Client: The target is a nucleotidyltransferase domain-containing protein from Thermus.

Target sequence: MATSLEQEKEAVLTALAPYLQGRGVKLILYGSHARGEAGRGSDLDLALLSPTPLGELLPLLRDVLEEAPVLHRVDLVDLGEVDPAFRERVLREGIVWAEF

Starting nanobody: QVQLVESGGGSAQPGGSLRLSCAVSGSNFDILLMGWFRQAPGKQRELVARIITGNGRTNYADSVKGRFTISRDNGWNTVYLQSNSLKPEDSAVYYCNVFVYNRVTNRIEEYWGQGTQVTVSS

Backbone model:
Amino acid sequence: MATSLEQEKEAVLTALAPYLQGRGVKLILYGSHARGEAGRGSDLDLALLSPTPLGELLPLLRDVLEEAPVLHRVDLVDLGEVDPAFRERVLREGIVWAEF
Amino acid sequence: QVQLVESGGGSAQPGGSLRLSCAVSGSNFDILLMGWFRQAPGKQRELVARIITGNGRTNYADSVKGRFTISRDNGWNTVYLQSNSLKPEDSAVYYCNVFVYNRVTNRIEEYWGQGTQVTVSS
């Protein structure tokens, strides 16, 4: 039984909210799922755009997502820390899933 | 609808300074990323500087590090490029570029300014 992308979005938002709520962080879907090109086994590519440095929160959030009820492997990056060219690519194709 | 208005270009002597401004106007958007690119005749457009409006983190082209400073004014949605110790090789058309989150469509949109000429005499 396949879990829809909308169900996985809800699971991700529920898992992250306790840690991110009130911080002004945007969660952005990018990659093959954002382009509508996802195949079987495609990673769920997620990016955070934060008004403040995430620091040790980022490793914690990755751990939280590993325990979340999401079938896809989740890749989580901090847009403030990535290579500028990669950041621009994410912004060009990205879809904002939520603002915390 | 988002509009960009660039200003502050013009002529300078070597070693001089110019301050470029780009004002972003409109409604129902959040600015995510702002920056400046430049293009000299016969060359490809190149990144000069970027600023992430949220956390203030910046990136600069190697050719301008230590001479140019990008900054912003959150209250007015304006990005600046303070360009010091100008050289003739800094002569180019400078373009403002922004990424915004459109709160109506929930889409990220990219906008470019029309460009402002910077000329540094030799």
């Amino acid at each position: 039984m396949a879990t829809s992308l909308e169900q996985e979005k809800e699971a991700v938002l529920t898992a992250l909210a306790p840690y991110l709520q009130g911080r002004g962080v945007k969660l952005i879907l990018y990659g093959s799922h954002a382009r509508g090109e996802a195949g079987r086994g495609s990673d769920l590519d997620l990016a955070l755009l934060s008004p403040t440095p995430l620091g040790e929160l980022l490793p914690l959030l990755r751990d939280v997502l590993e325990e979340a009820p999401v079938l896809h492997r989740v890749d989580l990056v901090d847009l403030g820390e990535v290579d500028p060219a990669f950041r621009e690519r994410v912004l060009r194709e990205g879809i904002v899933w939520a603002e915390f | 609808q988002v509009q960009l208005v660039e200003s502050g270009g013009g002529s300078a002597q070597p070693g001089g300074s110019l301050r470029l401004s780009c004002a972003v106007s409109g409604s129902n958007f959040d600015i995510l990323l702002m920056g400046w690119f430049r293009q000299a005749p016969g060359k490809q457009r190149e990144l000069v500087a970027r600023i992430i409006t949220g956390n203030g983190r910046t990136n600069y082209a190697d050719s301008v590090k230590g001479r140019f400073t990008i900054s912003r004014d959150n209250g007015w949605n304006t990005v600046y490029l303070q360009s010091n110790s100008l050289k003739p090789e800094d002569s180019a058309v400078y373009y403002c570029n922004v990424f915004v989150y459109n709160r109506v469509t929930n889409r990220i949109e990219e906008y470019w300014g029309q460009g402002t000429q910077v000329t540094v005499s030799s």

Consultant: All the structures and binding effects discussed here are computed, and none has been measured.

Client: Numbering each chain sequentially, what happens with Glu110 to Trp in the binder's CDR3?

Consultant: It is predicted to bind far worse, so the starting design remains the parent. Glu110 forms a salt bridge with target Arg92, whereas the Trp design cannot be placed reliably on the target. Losing the charge, adding a bulky ring, or both could be responsible.

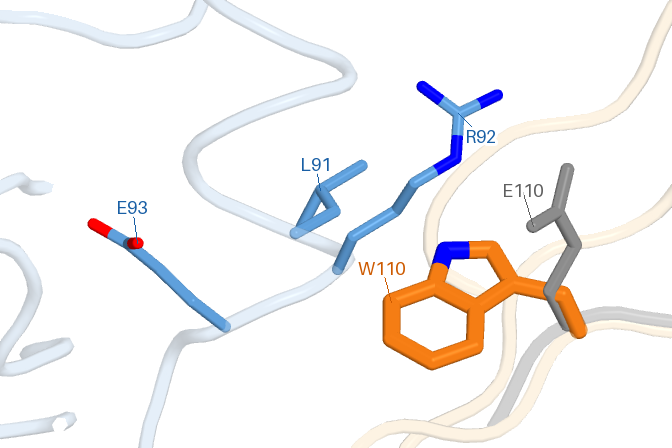
Glu110 to Trp, overlaid on the parent's pose, with the old side chain gray, the new one orange and target Leu91, Arg92 and Glu93 blue. Each close-up shows one of several predicted models, with close polar atoms joined by dashes; only those that persist from model to model count as bonds in the text.

Client: What about Gly54 to Leu in CDR2, together with Phe99 to Leu in CDR3?

Consultant: This design ranks better and becomes the parent. Gly54 only grazes target Pro51, while Leu54 rests against Leu49, Ser50 and Pro51. Leu99 keeps the phenylalanine's contacts with target Leu91 and Arg92 but loses Glu88.

Elsewhere, binder Asn106 gains a backbone hydrogen bond with target Val96, and some contacts with target Gly80 and Arg87 disappear. Covering the largely nonpolar patch around Pro51 plausibly helps, but neither substitution can be credited alone.

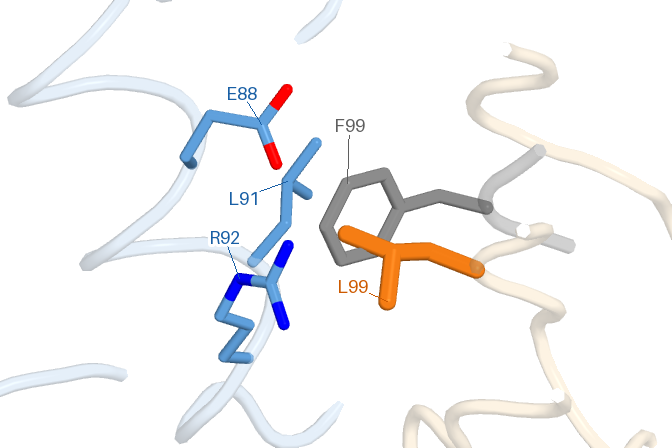
Phe99 to Leu beside target Glu88, Leu91 and Arg92.

Client: How does Arg50 to Lys in CDR2 fare?

Consultant: It is expected to be a much weaker binder, and the parent stays. Arg50 lies against target Glu88 and forms a salt bridge with it, despite the like charge of target Arg92 nearby. Lysine yields no dependable binding arrangement. Since it keeps the positive charge, arginine's reach or its broad hydrogen-bonding tip probably matters.

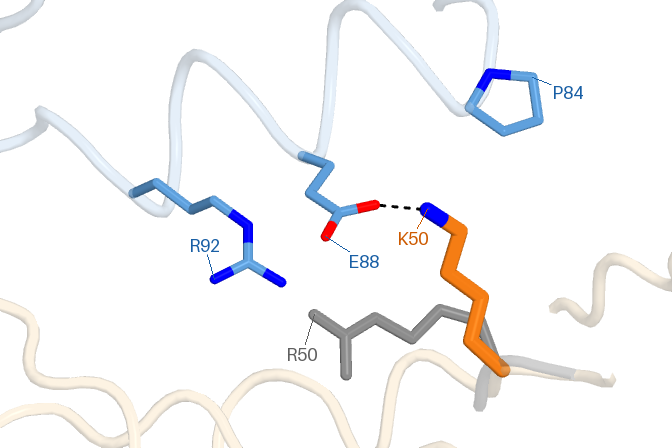
Arg50 to Lys near target Pro84, Glu88 and Arg92.

Client: And Asn106 to Gly in CDR3?

Consultant: It ranks about level with the parent and is not kept. The backbone hydrogen bond with target Val96 gives way to faint contact with Ile95 and Val96, and binder Tyr101 loses its contact with target Lys26. That hydrogen bond therefore seems dispensable in this parent.

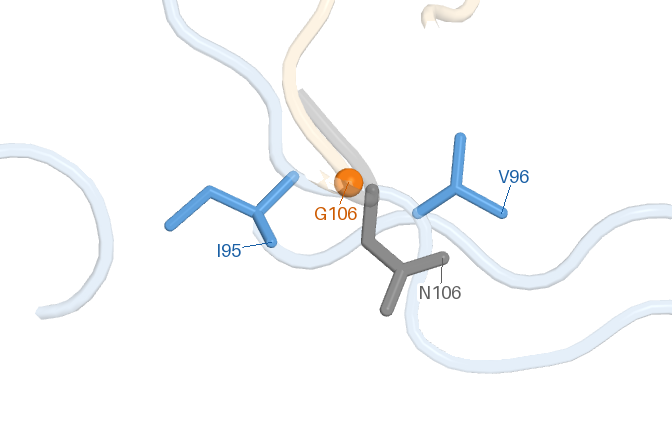
Asn106 to Gly next to target Ile95 and Val96.

Client: What if Arg50 to Lys is combined with Leu99 to Gln?

Consultant: The pair comes out far behind in the prediction and is dropped. In the parent, Arg50 pairs with target Glu88, and Leu99 lies against target Leu91 and Arg92. The new complex is too uncertain to describe. Lys50 already causes a large setback alone, so this says little about glutamine.

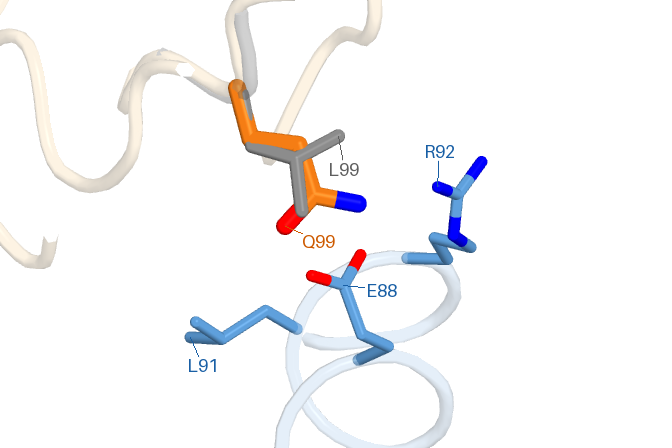
Leu99 to Gln, overlaid on the parent's pose, near target Glu88, Leu91 and Arg92.

Client: How about Asn59 to Val in CDR2, with Ile108 to Leu in CDR3?

Consultant: Together they are expected to reduce affinity sharply, so neither is kept. Asn59 touches target Pro84. Ile108 sits against target Leu91, Gly94 and Val96, with a backbone hydrogen bond to Gly94. No trustworthy placement emerges after the substitutions, and the cause could be the lost polar group at 59, the shifted branch at 108, or both.

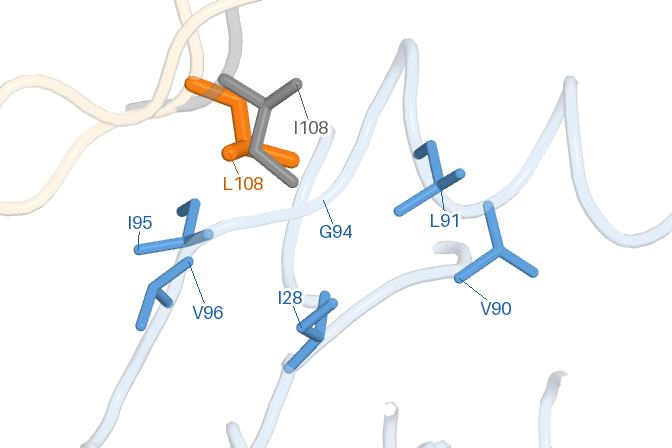
Ile108 to Leu among target Ile28, Leu91, Gly94 and Val96.

Client: What does Tyr101 to Gly in CDR3 do?

Consultant: It is predicted to bind far better, making this the new parent. Tyr101 contacts target Lys26, Val96 and Glu99 and hydrogen-bonds to Glu99, while glycine merely brushes Val96. The contacts do not explain the gain. Perhaps the ring crowds the interface, or glycine lets the loop take a more suitable shape.

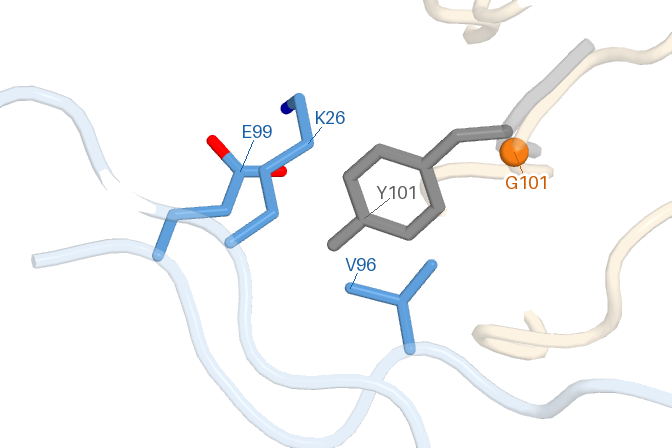
Tyr101 to Gly beside target Lys26, Val96 and Glu99.

Client: On that parent, what about Leu99 to Lys?

Consultant: It ranks far worse, so leucine stays. Leu99 touches target Arg92, whereas lysine touches Leu91 and forms a salt bridge with Glu88. Binder Arg50 is no longer close to the like charge of Arg92, but binder Glu110 loses both its packing and its salt bridge with that arginine. The new ion pair may not repay this disruption and the cost of partly burying a charge.

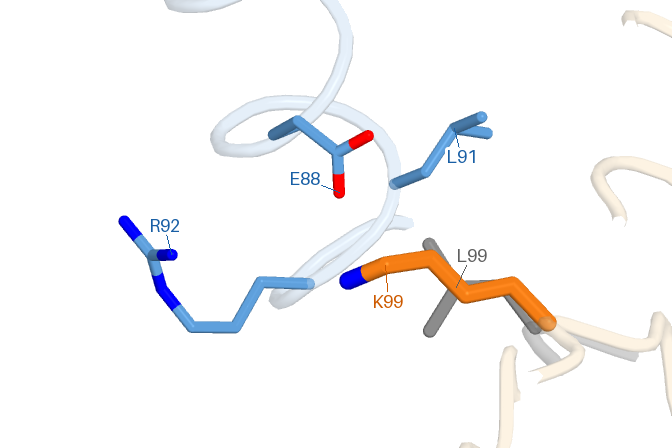
Leu99 to Lys with target Glu88, Leu91 and Arg92.

Client: And Leu33 to Trp in CDR1, paired with Glu110 to Trp?

Consultant: A much weaker binder is expected, and the parent is unchanged. Leu33 makes a nonpolar contact with target Leu91, and Glu110 lies against and pairs with target Arg92. With both tryptophans, the binding geometry is unresolved. Trp110 alone sets the starting design far back, so Trp33 cannot be judged separately.

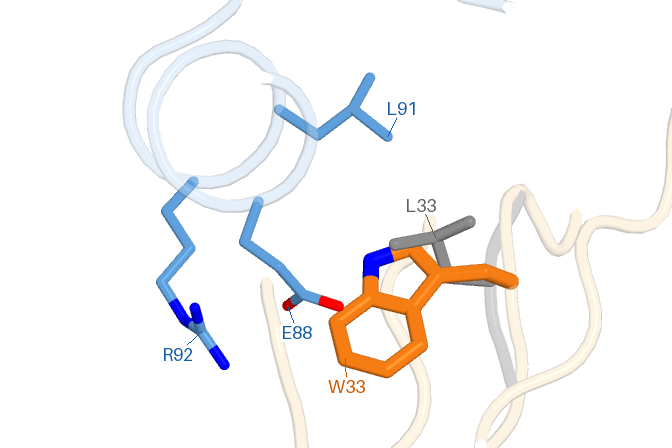
Leu33 to Trp, overlaid on the parent's pose, near target Glu88, Leu91 and Arg92.

Client: What comes of Leu99 to Tyr with Ile108 to Val?

Consultant: This design comes out ahead in the prediction, and both substitutions carry forward. Tyr99 reaches target Leu91 as well as Arg92. The smaller Val108 gives up target Ile28 and Val96 but keeps Leu91, Gly94 and the backbone hydrogen bond.

Binder Leu32 also gains contact with target Leu49. Binder Arg50 loses its packing with Glu88 and its closeness to Arg92, and Glu110 loses its packing with Arg92. Tyrosine's ring and polar tip may suit this partly nonpolar, partly charged helix, though either substitution could drive the gain.

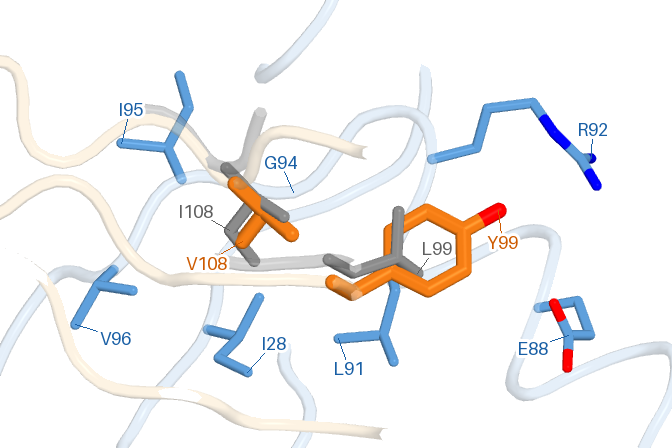
Ile108 to Val and Leu99 to Tyr with target Ile28, Leu91, Arg92, Gly94 and Val96.

Client: How does Leu54 to Tyr do alongside Arg107 to His in CDR3?

Consultant: It is predicted to bind far worse and is set aside. Leu54 covers target Leu49, Ser50 and Pro51, while Arg107 only skims target Ala34, Gly94 and Ile95. The new design has no credible docked arrangement. Tyrosine may fit leucine's patch poorly, but an effect of histidine cannot be excluded.

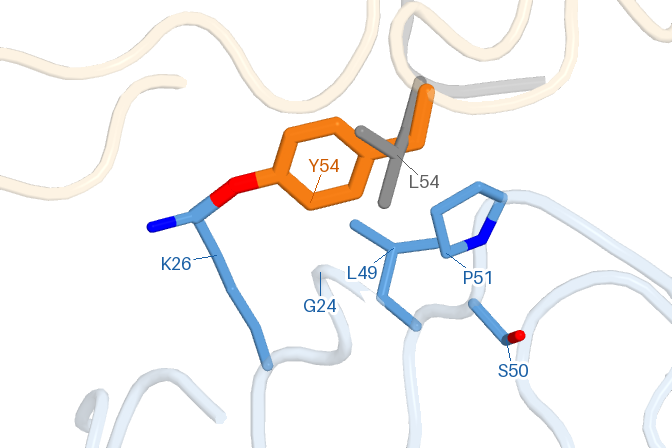
Leu54 to Tyr near target Lys26, Leu49, Ser50 and Pro51.

Client: What about Asn106 to Gly with Val108 to Phe?

Consultant: These are expected to reduce affinity greatly, so the parent stands. Asn106 and Val108 make backbone hydrogen bonds with target Val96 and Gly94, respectively, and their replacements cannot be positioned with confidence. Gly106 makes little difference in an earlier parent, which points suspicion at a bulky ring where the two backbones meet.

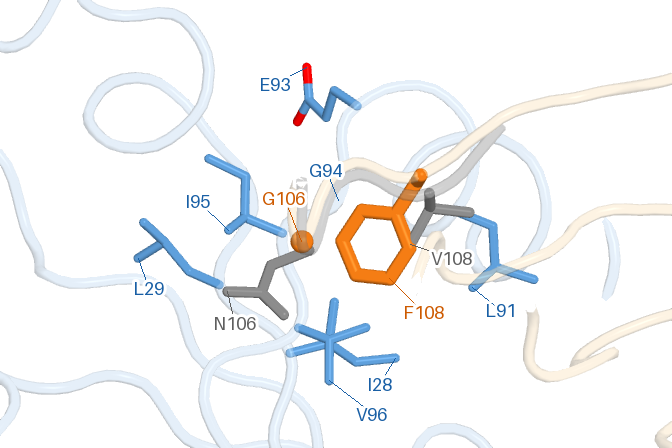
Val108 to Phe and Asn106 to Gly, overlaid on the parent's pose, near target Ile28, Leu91, Gly94 and Val96.

Client: And Leu54 to Gly with Val108 to Ile, restoring two starting residues?

Consultant: That ranks far worse, and neither reversion is kept. Gly54 retains only glancing contact with target Leu49, Ser50 and Pro51. Ile108 regains target Ile28 and Val96 but lacks the backbone hydrogen bond to Gly94. Contacts shift around binder Ile52 and Asn55, and binder Asp30 loses its salt bridge with target Lys26. Because earlier parents accommodate Ile108, losing Leu54 is the likelier cause, though it is not isolated.

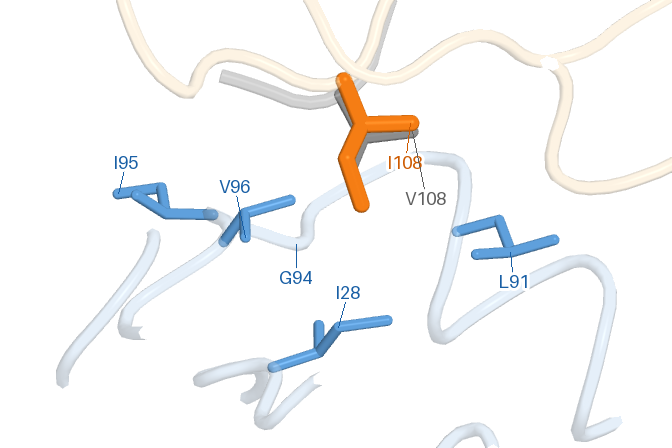
Val108 to Ile among target Ile28, Leu91, Gly94 and Val96.

Client: What happens with Asn59 to Ile and Arg107 to Leu?

Consultant: The design falls far behind in the prediction and is not adopted. Asn59 rests on target Pro84, and Arg107 has marginal contact with target Ala34, Gly94 and Ile95. The new contacts cannot be read reliably. Both designs with a branched nonpolar residue at 59 do poorly, hinting at a preference for asparagine, but each carries a second substitution.

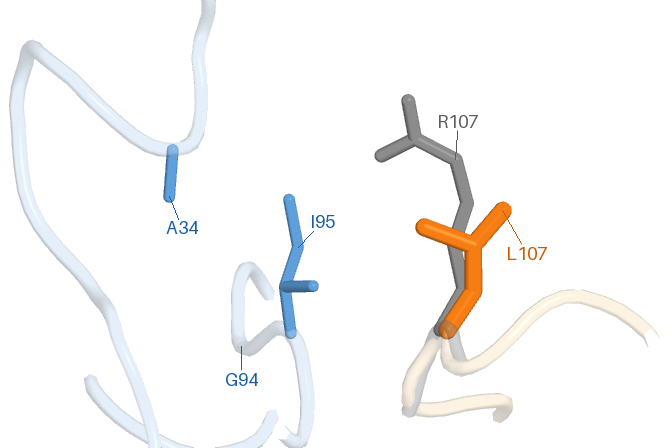
Arg107 to Leu, overlaid on the parent's pose, near target Ala34, Gly94 and Ile95.

Client: How about Ile52 to Trp in CDR2?

Consultant: It is expected to be a far weaker binder, so isoleucine stays. Ile52 sits against target Arg87, and with tryptophan no convincing complex forms in the prediction. The large ring probably needs more room than this spot offers.

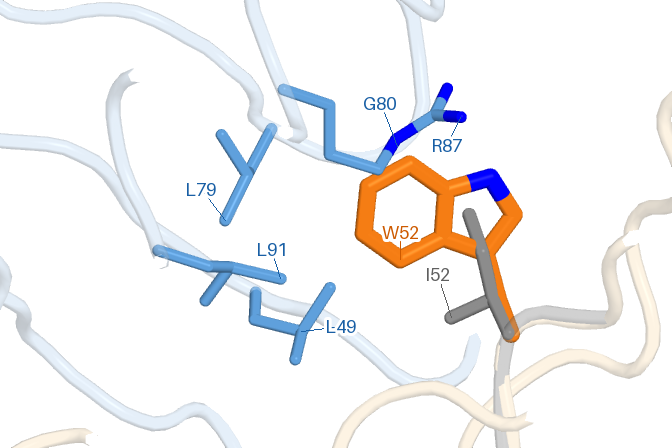
Ile52 to Trp, overlaid on the parent's pose, near target Leu49, Leu79, Gly80, Arg87 and Leu91.

Client: And Tyr99 to Leu with Val108 to Leu?

Consultant: This is predicted to bind far worse, leaving the parent in place. Tyr99 contacts target Leu91 and Arg92, and Val108 contacts Leu91 and Gly94, whereas the new design's placement is uncertain. It differs from the previous parent only by having Leu rather than Ile at 108. That suggests the position prefers branching close to the backbone, as in valine and isoleucine.

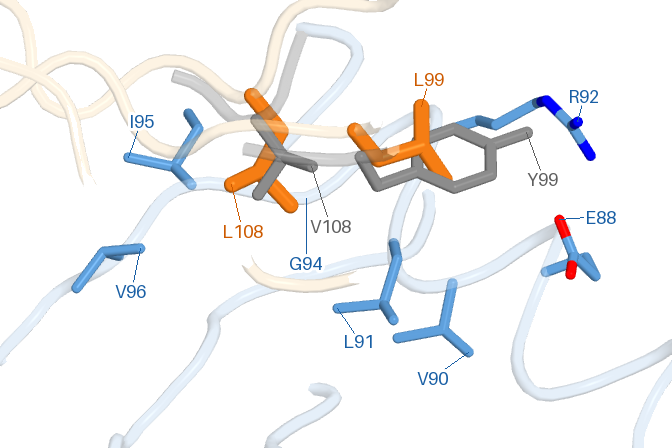
Val108 to Leu and Tyr99 to Leu with target Glu88, Leu91, Arg92, Gly94 and Val96.

Client: Which design is best overall?

Consultant: It is the one carrying Gly54 to Leu, Phe99 to Tyr, Tyr101 to Gly and Ile108 to Val. It ranks far better than the start, and its interface is predicted with confidence.

Final sequence: QVQLVESGGGSAQPGGSLRLSCAVSGSNFDILLMGWFRQAPGKQRELVARIITLNGRTNYADSVKGRFTISRDNGWNTVYLQSNSLKPEDSAVYYCNVYVGNRVTNRVEEYWGQGTQVTVSS

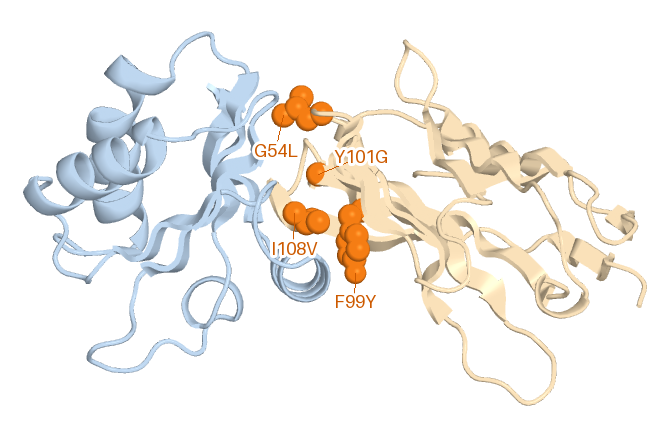
The whole final complex, with the target pale blue, the binder pale orange and the side chains that differ from the start as orange spheres.

Client: So what does this target want from a binder?

Consultant: The predictions favor snug nonpolar contacts supported by salt bridges. Binder Asp30, Arg50 and Arg57 pair with target Lys26, Glu88 and Glu81, respectively, and lysine is no substitute at 50. Glu110 also looks worth keeping, although its pairing with target Arg92 in earlier parents is not among the final contacts.

Medium-sized aliphatic side chains supply much of the packing: binder Leu32 and Leu54 at target Leu49, Ile52 at target Arg87, and Leu33 at target Leu91. In CDR3, the favored combination is Tyr99 against target Leu91 and Arg92, a compact Val108 with its backbone bonded to target Gly94, and glycine at 101, the one substitution that gives a large predicted gain by itself.

The predictions argue against tryptophan at 52 or 110, lysine at 99 and leucine at 108. Paired substitutions also cast doubt on phenylalanine at 108, glycine or tyrosine at 54, and valine or isoleucine at 59.